# Minibinder Changes Against a DUF4158 Domain

The target is a DUF4158 domain-containing protein from Mycobacteriales.

Target sequence: MRELDQDELIDRWTLIGKEPELVATKRGAAKIGFALMLRFYTEKGRFPRGRSEIHDDAVEYVARQIGVDRTEIAFYDLPAAQARLTEPRSARRWAFVSAASPTPRL

Starting minibinder sequence: MSLYDKFMKKFNKYFYLQGKRDENPEKKEEYDKRIKELKKELVEMAKEHGEELLEKYERTGFFYPDSPYQKEKKKLMEEIVKEAQQ

Modelled complex:
């Protein structure tokens, strides 16, 4: 298994554009899982099939980037997100739900 | 990619490398060199728009008022912006 160099890590796992605002809508440890799924999907065009596709350094970088305590990393629920991602239509629904923030009504 | 996005990419790298330095004391000199270079670039980028960058970070960043990581990260950005004004 090749380790990511640090420049590649930052290029692939930094939230840009509207991504930080979208991650900010999630709570606690769910921010880590969501940010990981968002960046993985943006780079690969698909969701990961399991935790082993995401290097520990990427998880740590994303956690530091978004300000989540390292001890909370153990609580994010990637297996539940993966269960929803095992079906292509479910993956589209997951992405749609993540992008469908309430529009201001005023 | 906006100036804010470019700045935040370098700033996130700057913050991340400081943590890696603390975890890898045998590589301290290598990390210190990279961290110093990044700080110089960040200060230069912040010379004309530093206050705007900081205000945008506060509006759109990962805002947890009680997070020690967010407080530390914000202090570092404030230091860069203040140094850029000197």
């Amino acid at each position: 298994m090749r380790e990511l160099d640090q420049d590649e890590l930052i290029d692939r796992w930094t939230l840009i554009g509207k991504e930080p605002e979208l991650v900010a809508t999630k709570r606690g440890a769910a921010k880590i899982g969501f940010a990981l799924m968002l960046r993985f999907y943006t780079e690969k065009g698909r969701f990961p099939r399991g935790r082993s596709e995401i290097h520990d350094d990427a998880v740590e970088y994303v956690a530091r980037q978004i300000g989540v305590d390292r001890t909370e990393i153990a609580f994010y629920d990637l297996p539940a997100a993966q269960a929803r991602l095992t079906e292509p239509r479910s993956a589209r629904r997951w992405a749609f739900v993540s992008a469908a923030s309430p529009t201001p009504r005023l | 990619m906006s100036l804010y996005d470019k700045f935040m990419k370098k700033f996130n790298k700057y913050f991340y490398l400081q943590g890696k330095r603390d975890e890898n004391p045998e590589k301290k000199e290598e990390y210190d060199k990279r961290i110093k270079e990044l700080k110089k670039e960040l200060v230069e980028m912040a010379k004309e728009h530093g206050e705007e960058l900081l205000e945008k970070y506060e509006r759109t960043g990962f805002f947890y008022p009680d997070s020690p990581y967010q407080k530390e990260k914000k202090k570092l950005m404030e230091e860069i912006v203040k140094e850029a004004q000197q």

Every pose and every binding effect described here is computed from predicted structures; none has been measured in the laboratory.

## G19→R, L54→K and Y69→E

The incumbent, meaning the best design so far, is the starting design. In its first helix, G19 barely reaches the target's R64. L54, in the second helix, has no steady target contact. Y69, in the third helix, packs against the target's G67, V68 and D69. What happens when all three change together?

The mutant comes out ahead in the prediction and becomes the incumbent. R19 now packs on R64, while E69 forms a salt bridge with that same arginine. K54 still touches nothing steadily. Pairing an acid with R64 is a plausible source of the gain, but the three changes are not separated.

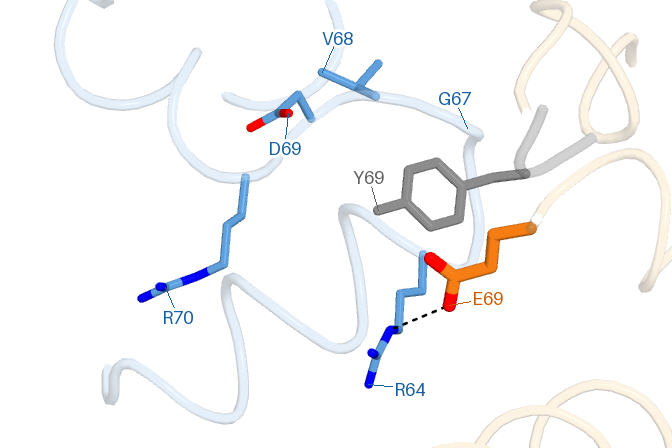
Close-up of Y69→E, with the old side chain in gray, the new one in orange and the target's R64, G67, V68, D69 and R70 in blue. Dashes in these pictures mark polar contacts in a single prediction; a bond that most other predictions lack is treated as absent in the text.

## D5→H, E23→I and P65→I

Near the start of helix 1, D5 packs on the target's I16 and hydrogen-bonds to the backbone of G17. Further along that helix, E23 has a salt bridge with the target's R64 but also sits near E60, a like charge. P65, in the loop before helix 3, packs on G67. Can the binder absorb a histidine and two isoleucines here?

This mutant is predicted to bind far more weakly, so the incumbent stays. The model settles on no trustworthy pose, leaving no new contacts to read. Isoleucine cannot keep E23's charge pairing, which may contribute, but the blame cannot be divided among the three.

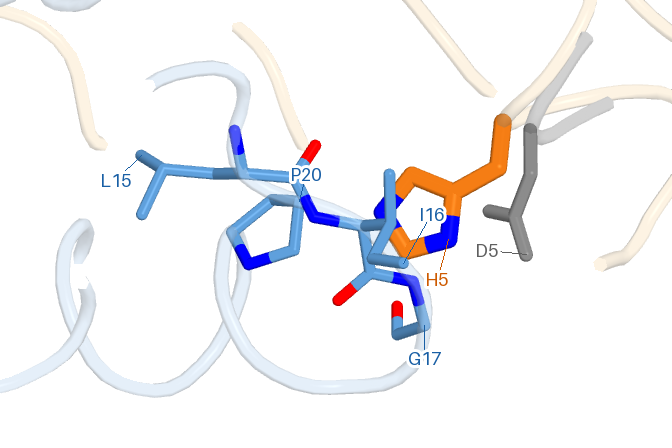
Close-up of D5→H, laid onto the earlier design's pose, with the target's L15, I16, G17 and P20.

## F62→Y

At the end of helix 2, F62 packs into a group of target residues: L15, P20, V23, K31, Q65 and I66. Tyrosine keeps the aromatic ring and adds a hydroxyl. Does that small addition matter?

The modelled interaction gets weaker, and the incumbent is kept. Y62 holds no steady target contact. Elsewhere, K9 loses its salt bridge with the target's D11, and K73 loses a hydrogen bond to the backbone of R64. The added polar group probably suits this largely greasy spot less well than a plain ring.

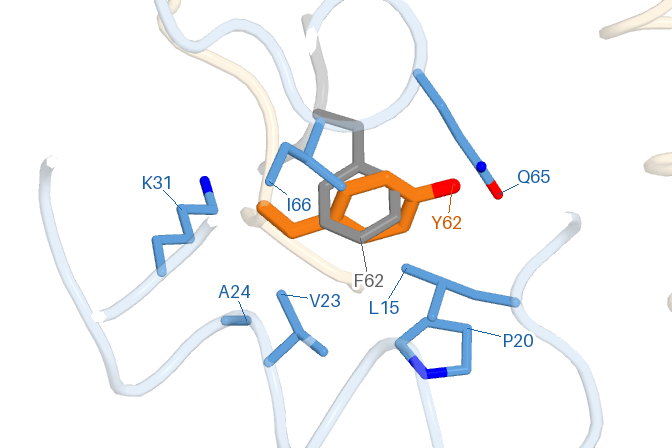
Close-up of F62→Y, with the target's L15, P20, V23, A24, K31, Q65 and I66.

## K9→R

K9, in helix 1, makes a salt bridge with the target's D11 and packs on T14. Arginine is also positively charged, but bulkier at its tip. Is charge all that counts at this position?

Apparently not: the change is predicted to destabilize the complex severely, and it is not carried forward. R9 only grazes I10, D11, T14 and I16. Since the charge is preserved, the likely problem is the size and shape of the arginine head group.

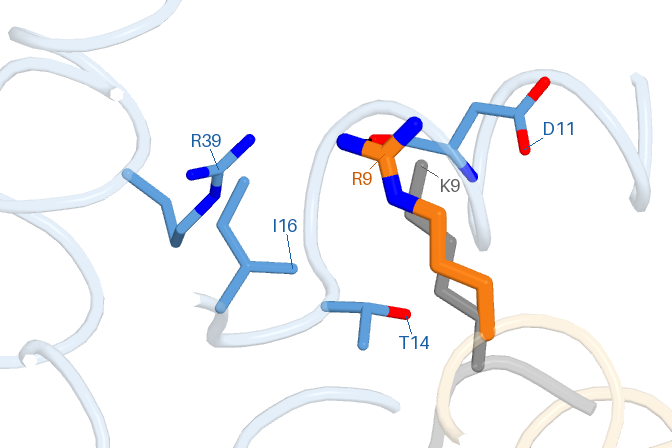
Close-up of K9→R, with the target's D11, T14, I16 and R39.

## F62→S

The incumbent still has F62, with its broad packing on L15, P20, V23, K31, Q65 and I66 of the target. What if the side chain becomes small and polar instead?

The mutant comes out behind in the prediction, and the incumbent remains. The pose shifts, and S62 has no steady target contact. The neighboring F63 now packs on the target's E21 and A24, but K9 loses its salt bridge with D11 and K73 loses its backbone hydrogen bonds to R64 and Q65. Serine is probably too small and too polar to replace the lost packing.

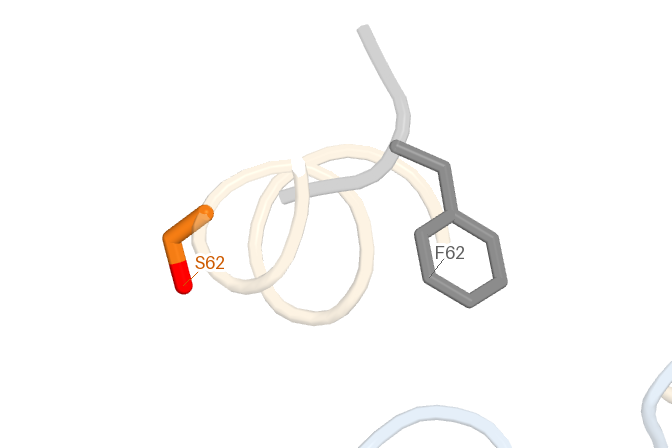
Close-up of F62→S, with the old binder laid onto the new pose; no target residue is close enough to be drawn.

## L17→F

L17, in the middle of helix 1, barely touches the target's Q6. Phenylalanine is larger and aromatic. Does the extra bulk help or hinder?

The mutant is predicted to bind far more tightly and becomes the incumbent. F17 packs on Q6, and the whole pose shifts. M1 now packs on the target's I16, and K9 trades its salt bridge with D11 for packing and a hydrogen bond to that residue's backbone. R34 gives up a hydrogen bond to Q6. A larger side chain can cover more of Q6, but that one contact seems too little to explain so large a gain; the shift may matter more.

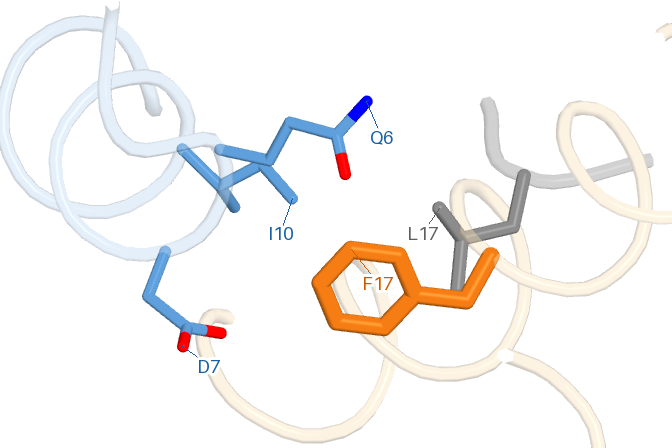
Close-up of L17→F, with the target's Q6, D7 and I10.

## D5→V, Y31→E and Q70→R

D5 again packs on the target's I16 and hydrogen-bonds to the backbone of G17. Y31, in helix 2, hydrogen-bonds to Q6, and Q70, in helix 3, barely meets Q65. How does the complex respond when all three are replaced?

The modelled interaction gets much weaker, and the incumbent stands. No pose is reliable enough to show what the new residues do. Valine's side chain cannot make D5's hydrogen bond, a possible cost, though the other two changes may share responsibility.

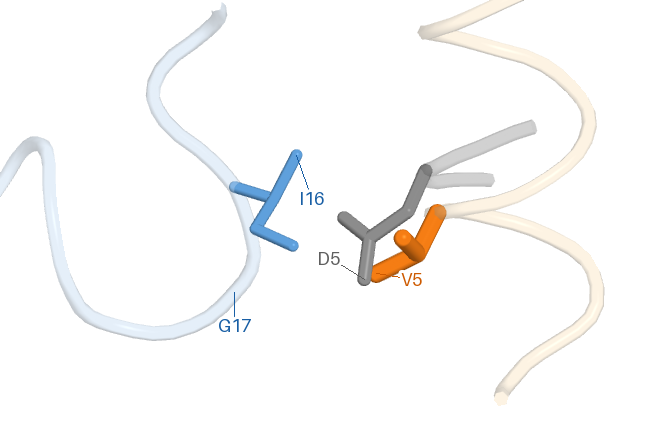
Close-up of D5→V, with the target's I16 and G17.

## D5→V, K9→N and F17→K

All three positions lie on helix 1. D5 has its contacts with I16 and the G17 backbone. K9 hydrogen-bonds to the backbone of D11 and packs on D11, T14 and I16, although R39 is a like charge nearby. F17 packs on Q6. Would this mixture of greasy, polar and charged replacements hold the helix in place?

It is predicted to destabilize the complex greatly, so nothing is carried forward. The model again offers no dependable placement. Asparagine is shorter than lysine and uncharged, so it may lose K9's reach, but the mutant cannot show which change does the harm.

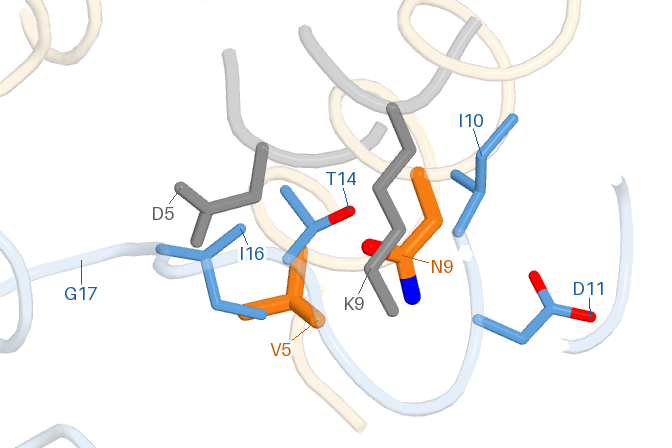
Close-up of K9→N and D5→V, with the target's I10, D11, T14, I16 and G17.

## R19→D, F63→V and E69→D

R19 packs on the target's R64 despite their like charges, while E69 has a salt bridge with that arginine. F63, at the end of helix 2, packs on P20, E21 and A24. Do two aspartates around R64 make up for a smaller residue at 63?

The mutant comes out behind in the prediction, leaving the incumbent in place. Both D19 and D69 form salt bridges with R64, yet V63 reaches only A24. The pose shifts as well, and M1 no longer packs on I16. Valine's smaller surface is a reasonable suspect, though not an isolated one.

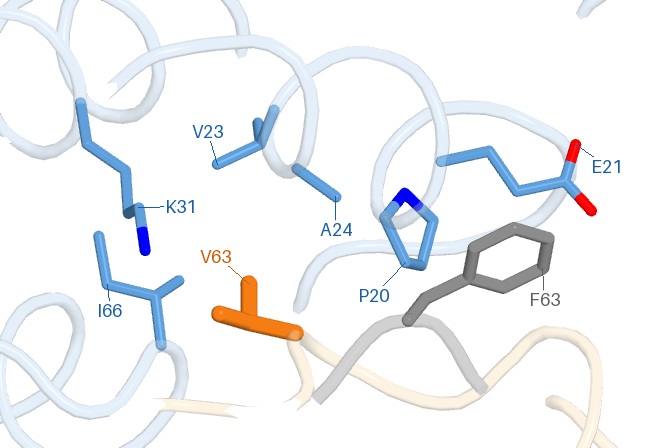
Close-up of F63→V, with the target's P20, E21, V23, A24, K31 and I66.

## K13→H

K13, in helix 1, packs on the target's D7 and I10 and has a salt bridge with D11. Can histidine, shorter and usually mostly uncharged, do the same job?

The prediction puts this mutant far behind, and the incumbent is retained. H13 still packs on I10 but has no contact with either acid. K9 gains a salt bridge with D11, and K20 gains one with E60, without rescuing the result. Loss of a firm positive charge beside D7 and D11 is the likely reason.

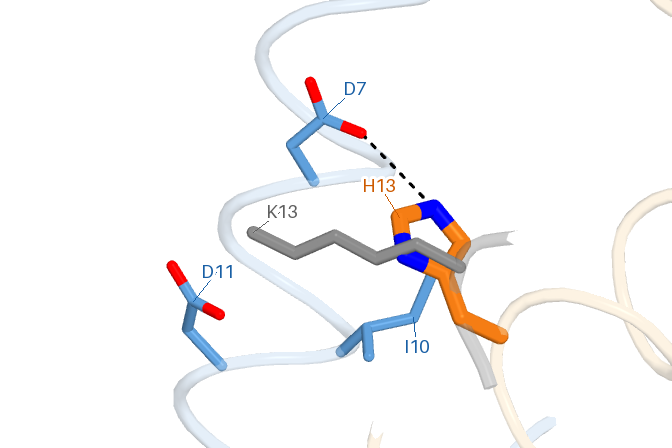
Close-up of K13→H, with the target's D7, I10 and D11.

## K13→E, E23→Y and F63→W

K13 sits between the target's acids D7 and D11, E23 barely touches R64, and F63 packs on P20, E21 and A24. Here the first becomes acidic and the other two become large aromatics. Does the interface survive?

It is predicted to bind far more weakly, and the incumbent is unchanged. The resulting pose is too uncertain to interpret. A negative charge at 13 would be expected to repel the two acids, but the aromatic changes could also contribute.

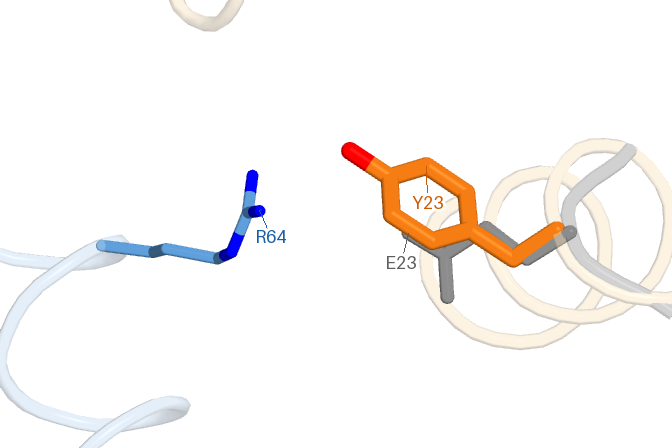
Close-up of E23→Y, laid onto the earlier design's pose, with the target's R64.

## Q18→K

Q18 lies on helix 1 but has no steady target contact. Does giving it a positive charge alter anything?

The predicted binding is about the same, so the incumbent stays. K18 also lacks a steady contact. The pose nevertheless shifts: K9 swaps its backbone hydrogen bond for a salt bridge with the target's D11, N12 packs on Y61, and M1 leaves I16. A side chain that does not meet the target is likely to have little direct effect.

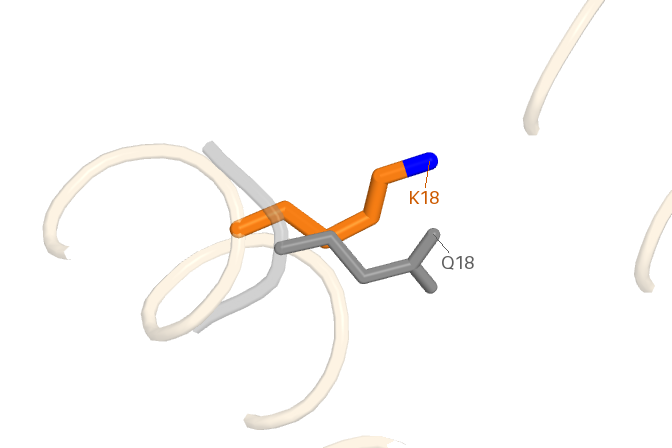
Close-up of Q18→K, with the old binder laid onto the new pose; no target residue is close enough to be drawn.

## K13→L, F63→L and Y64→V

K13 has its salt bridge with D11 and its packing on D7 and I10. F63 packs on P20, E21 and A24, and Y64, in the following loop, packs on P20 and Q65. Can greasy but non-aromatic side chains serve at all three places?

The change is predicted to destabilize the complex strongly, and it is dropped. No credible pose emerges. Leucine cannot supply K13's charge, a probable cost, while the effects of losing the two rings remain unseparated.

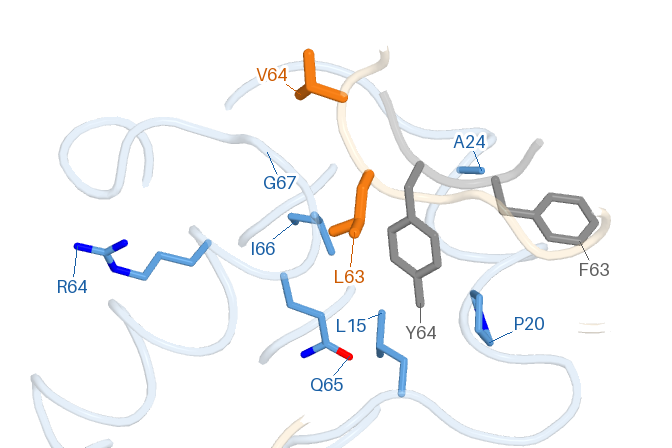
Close-up of F63→L and Y64→V, laid onto the earlier design's pose, with the target's L15, P20, A24, R64, Q65, I66 and G67.

## F17→A, R19→N and R34→N

F17 packs on the target's Q6, R19 packs on the like-charged R64, and R34, in helix 2, has a salt bridge with D7. How much is lost when all three are trimmed?

Almost nothing: the modelled interaction is essentially unchanged, and the incumbent stays. A17 and N34 have no steady target contact, and N19 barely touches R64. Y16 now packs on R64 and T60 on P20, though Y31 loses its hydrogen bond to Q6. These new contacts may offset the losses, but the combination could also hide opposing effects.

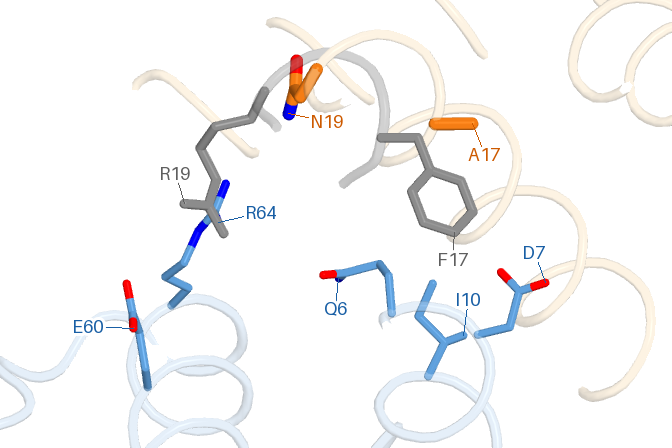
Close-up of R19→N and F17→A, with the target's Q6, D7, I10, E60 and R64.

## F17→I

This time F17 changes alone, from an aromatic ring packed on Q6 to a branched, greasy side chain. Is the ring itself essential?

It does not seem to be. The mutant is predicted to bind about as well as the incumbent, which is kept. I17 barely touches Q6, and the pose shifts, with K9 regaining a salt bridge with D11 and N12 packing on Y61 and Q65. Packing on Q6 is therefore probably not critical in itself.

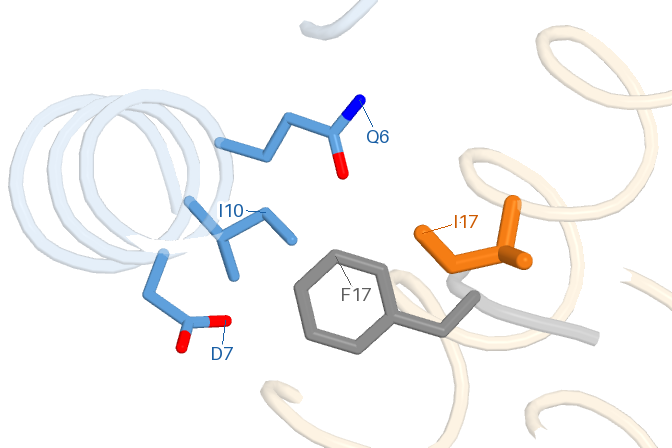
Close-up of F17→I, with the target's Q6, D7 and I10.

## E23→D

E23 barely touches the target's R64. Aspartate has the same charge on a shorter side chain. Is this a harmless substitution?

The mutant falls far behind in the prediction, and the incumbent holds. D23 does form a salt bridge with R64, but it also lies close to the like-charged E60. That repulsion may cancel some of the benefit, yet the contacts do not explain so large a loss.

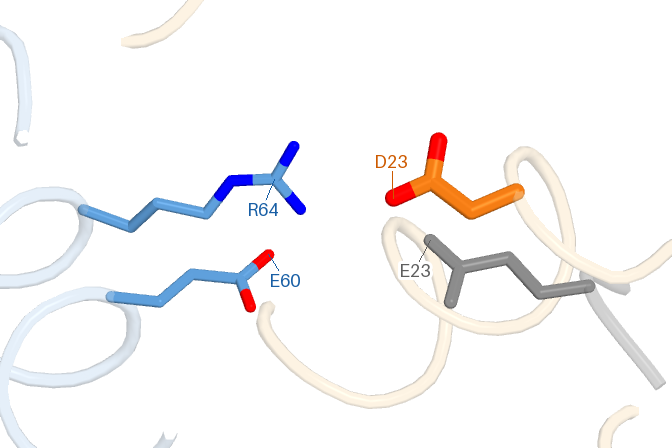
Close-up of E23→D, with the target's E60 and R64.

## K13→F

K13 changes by itself here, giving up its salt bridge with D11 and its packing on D7 and I10 for a large aromatic ring. Can greasy bulk replace charge?

The modelled interaction gets much weaker, and the incumbent remains. The model finds no convincing pose. Phenylalanine might still suit I10, but it cannot pair with the nearby acids, which is the likeliest difficulty.

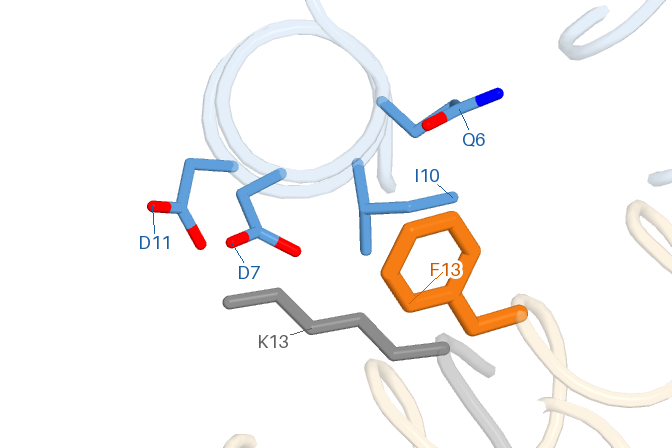
Close-up of K13→F, with the target's Q6, D7, I10 and D11.

## M1→Q, R34→E and E69→K

M1 packs on the target's I16. R34 has a salt bridge with D7, and E69 has one with R64. What follows when the first turns polar and the other two reverse their charges?

The mutant is predicted to bind far more weakly, so the incumbent is kept. Its pose cannot be trusted. Both reversals would set like charges against each other, a likely source of trouble, though neither is tested alone.

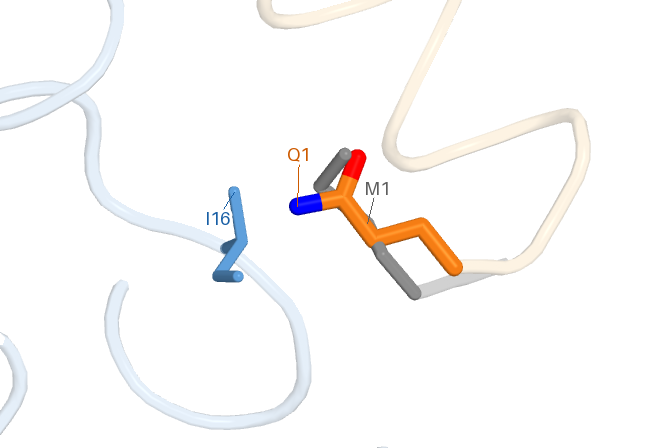
Close-up of M1→Q, with the target's I16.

## Y64→D

Y64, in the loop after helix 2, packs on the target's P20 and Q65. Does the interface need this aromatic residue?

The prediction shows no real difference, and the incumbent stays. D64 has no steady target contact. The pose shifts, with K9 forming a salt bridge with D11 and Y16 hydrogen-bonding to D57, while M1 loses I16. Those new polar contacts may compensate for the missing ring.

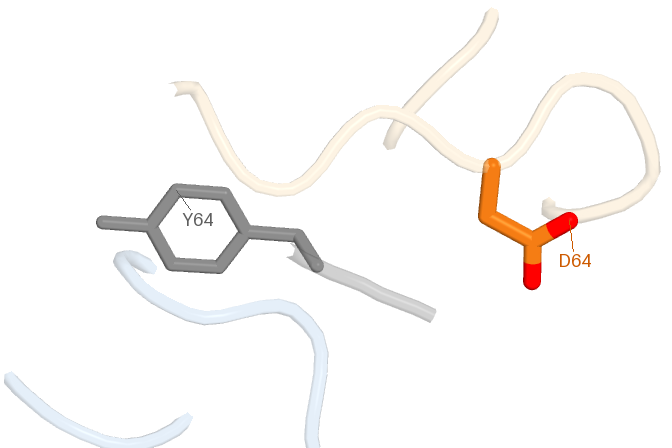
Close-up of Y64→D, with the old binder laid onto the new pose; no target residue is close enough to be drawn.

## The best design

The overall best is the L17→F mutant, which also carries G19→R, L54→K and Y69→E. It is predicted to bind far more tightly than the starting design.

Final minibinder sequence: MSLYDKFMKKFNKYFYFQRKRDENPEKKEEYDKRIKELKKELVEMAKEHGEELKEKYERTGFFYPDSPEQKEKKKLMEEIVKEAQQ

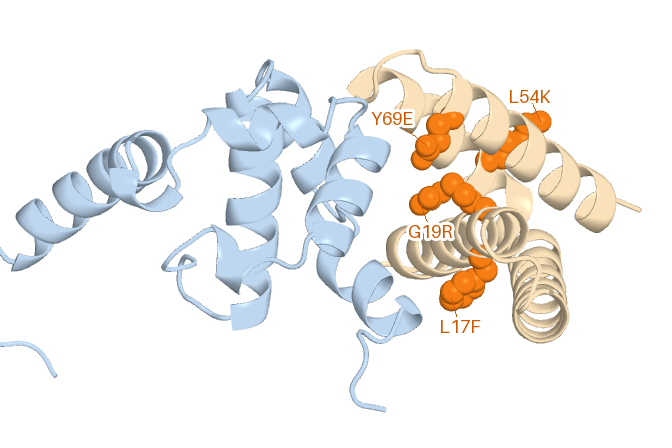
The whole final complex, with the target in pale blue, the binder in pale orange and the side chains that differ from the start as orange spheres.

## What this target wants from a binder

The predictions favor a first helix that presents lysines to the target's acidic helix. K13 is the clearest case: H and F each fail badly alone, and E and L fail in combinations. A long, positively charged side chain fits D7 and D11 there. K9 also looks demanding, since even arginine does badly, although that test precedes the L17→F shift.

D5 is worth keeping for its contacts with I16 and the G17 backbone, but its replacements are tested only alongside other changes. At the end of helix 2, greasy aromatics are favored near P20 and A24. F62 loses ground as Y or S in the earlier pose; F63 makes the contacts in the final one, and its replacements fail only in company.

Near R64, an acid at 69 is favored, with the doubt that Y69→E arrives with two other changes. Position 23 is less simple: even E23→D is costly, so a new salt bridge does not guarantee a gain.

Other places are more forgiving. Position 17 gains from L→F but accepts I, and Y64 accepts D. What to avoid, on these predictions, is removing the positive charge at 13, putting polar groups at 62, or assuming that a similar side chain is always a safe swap.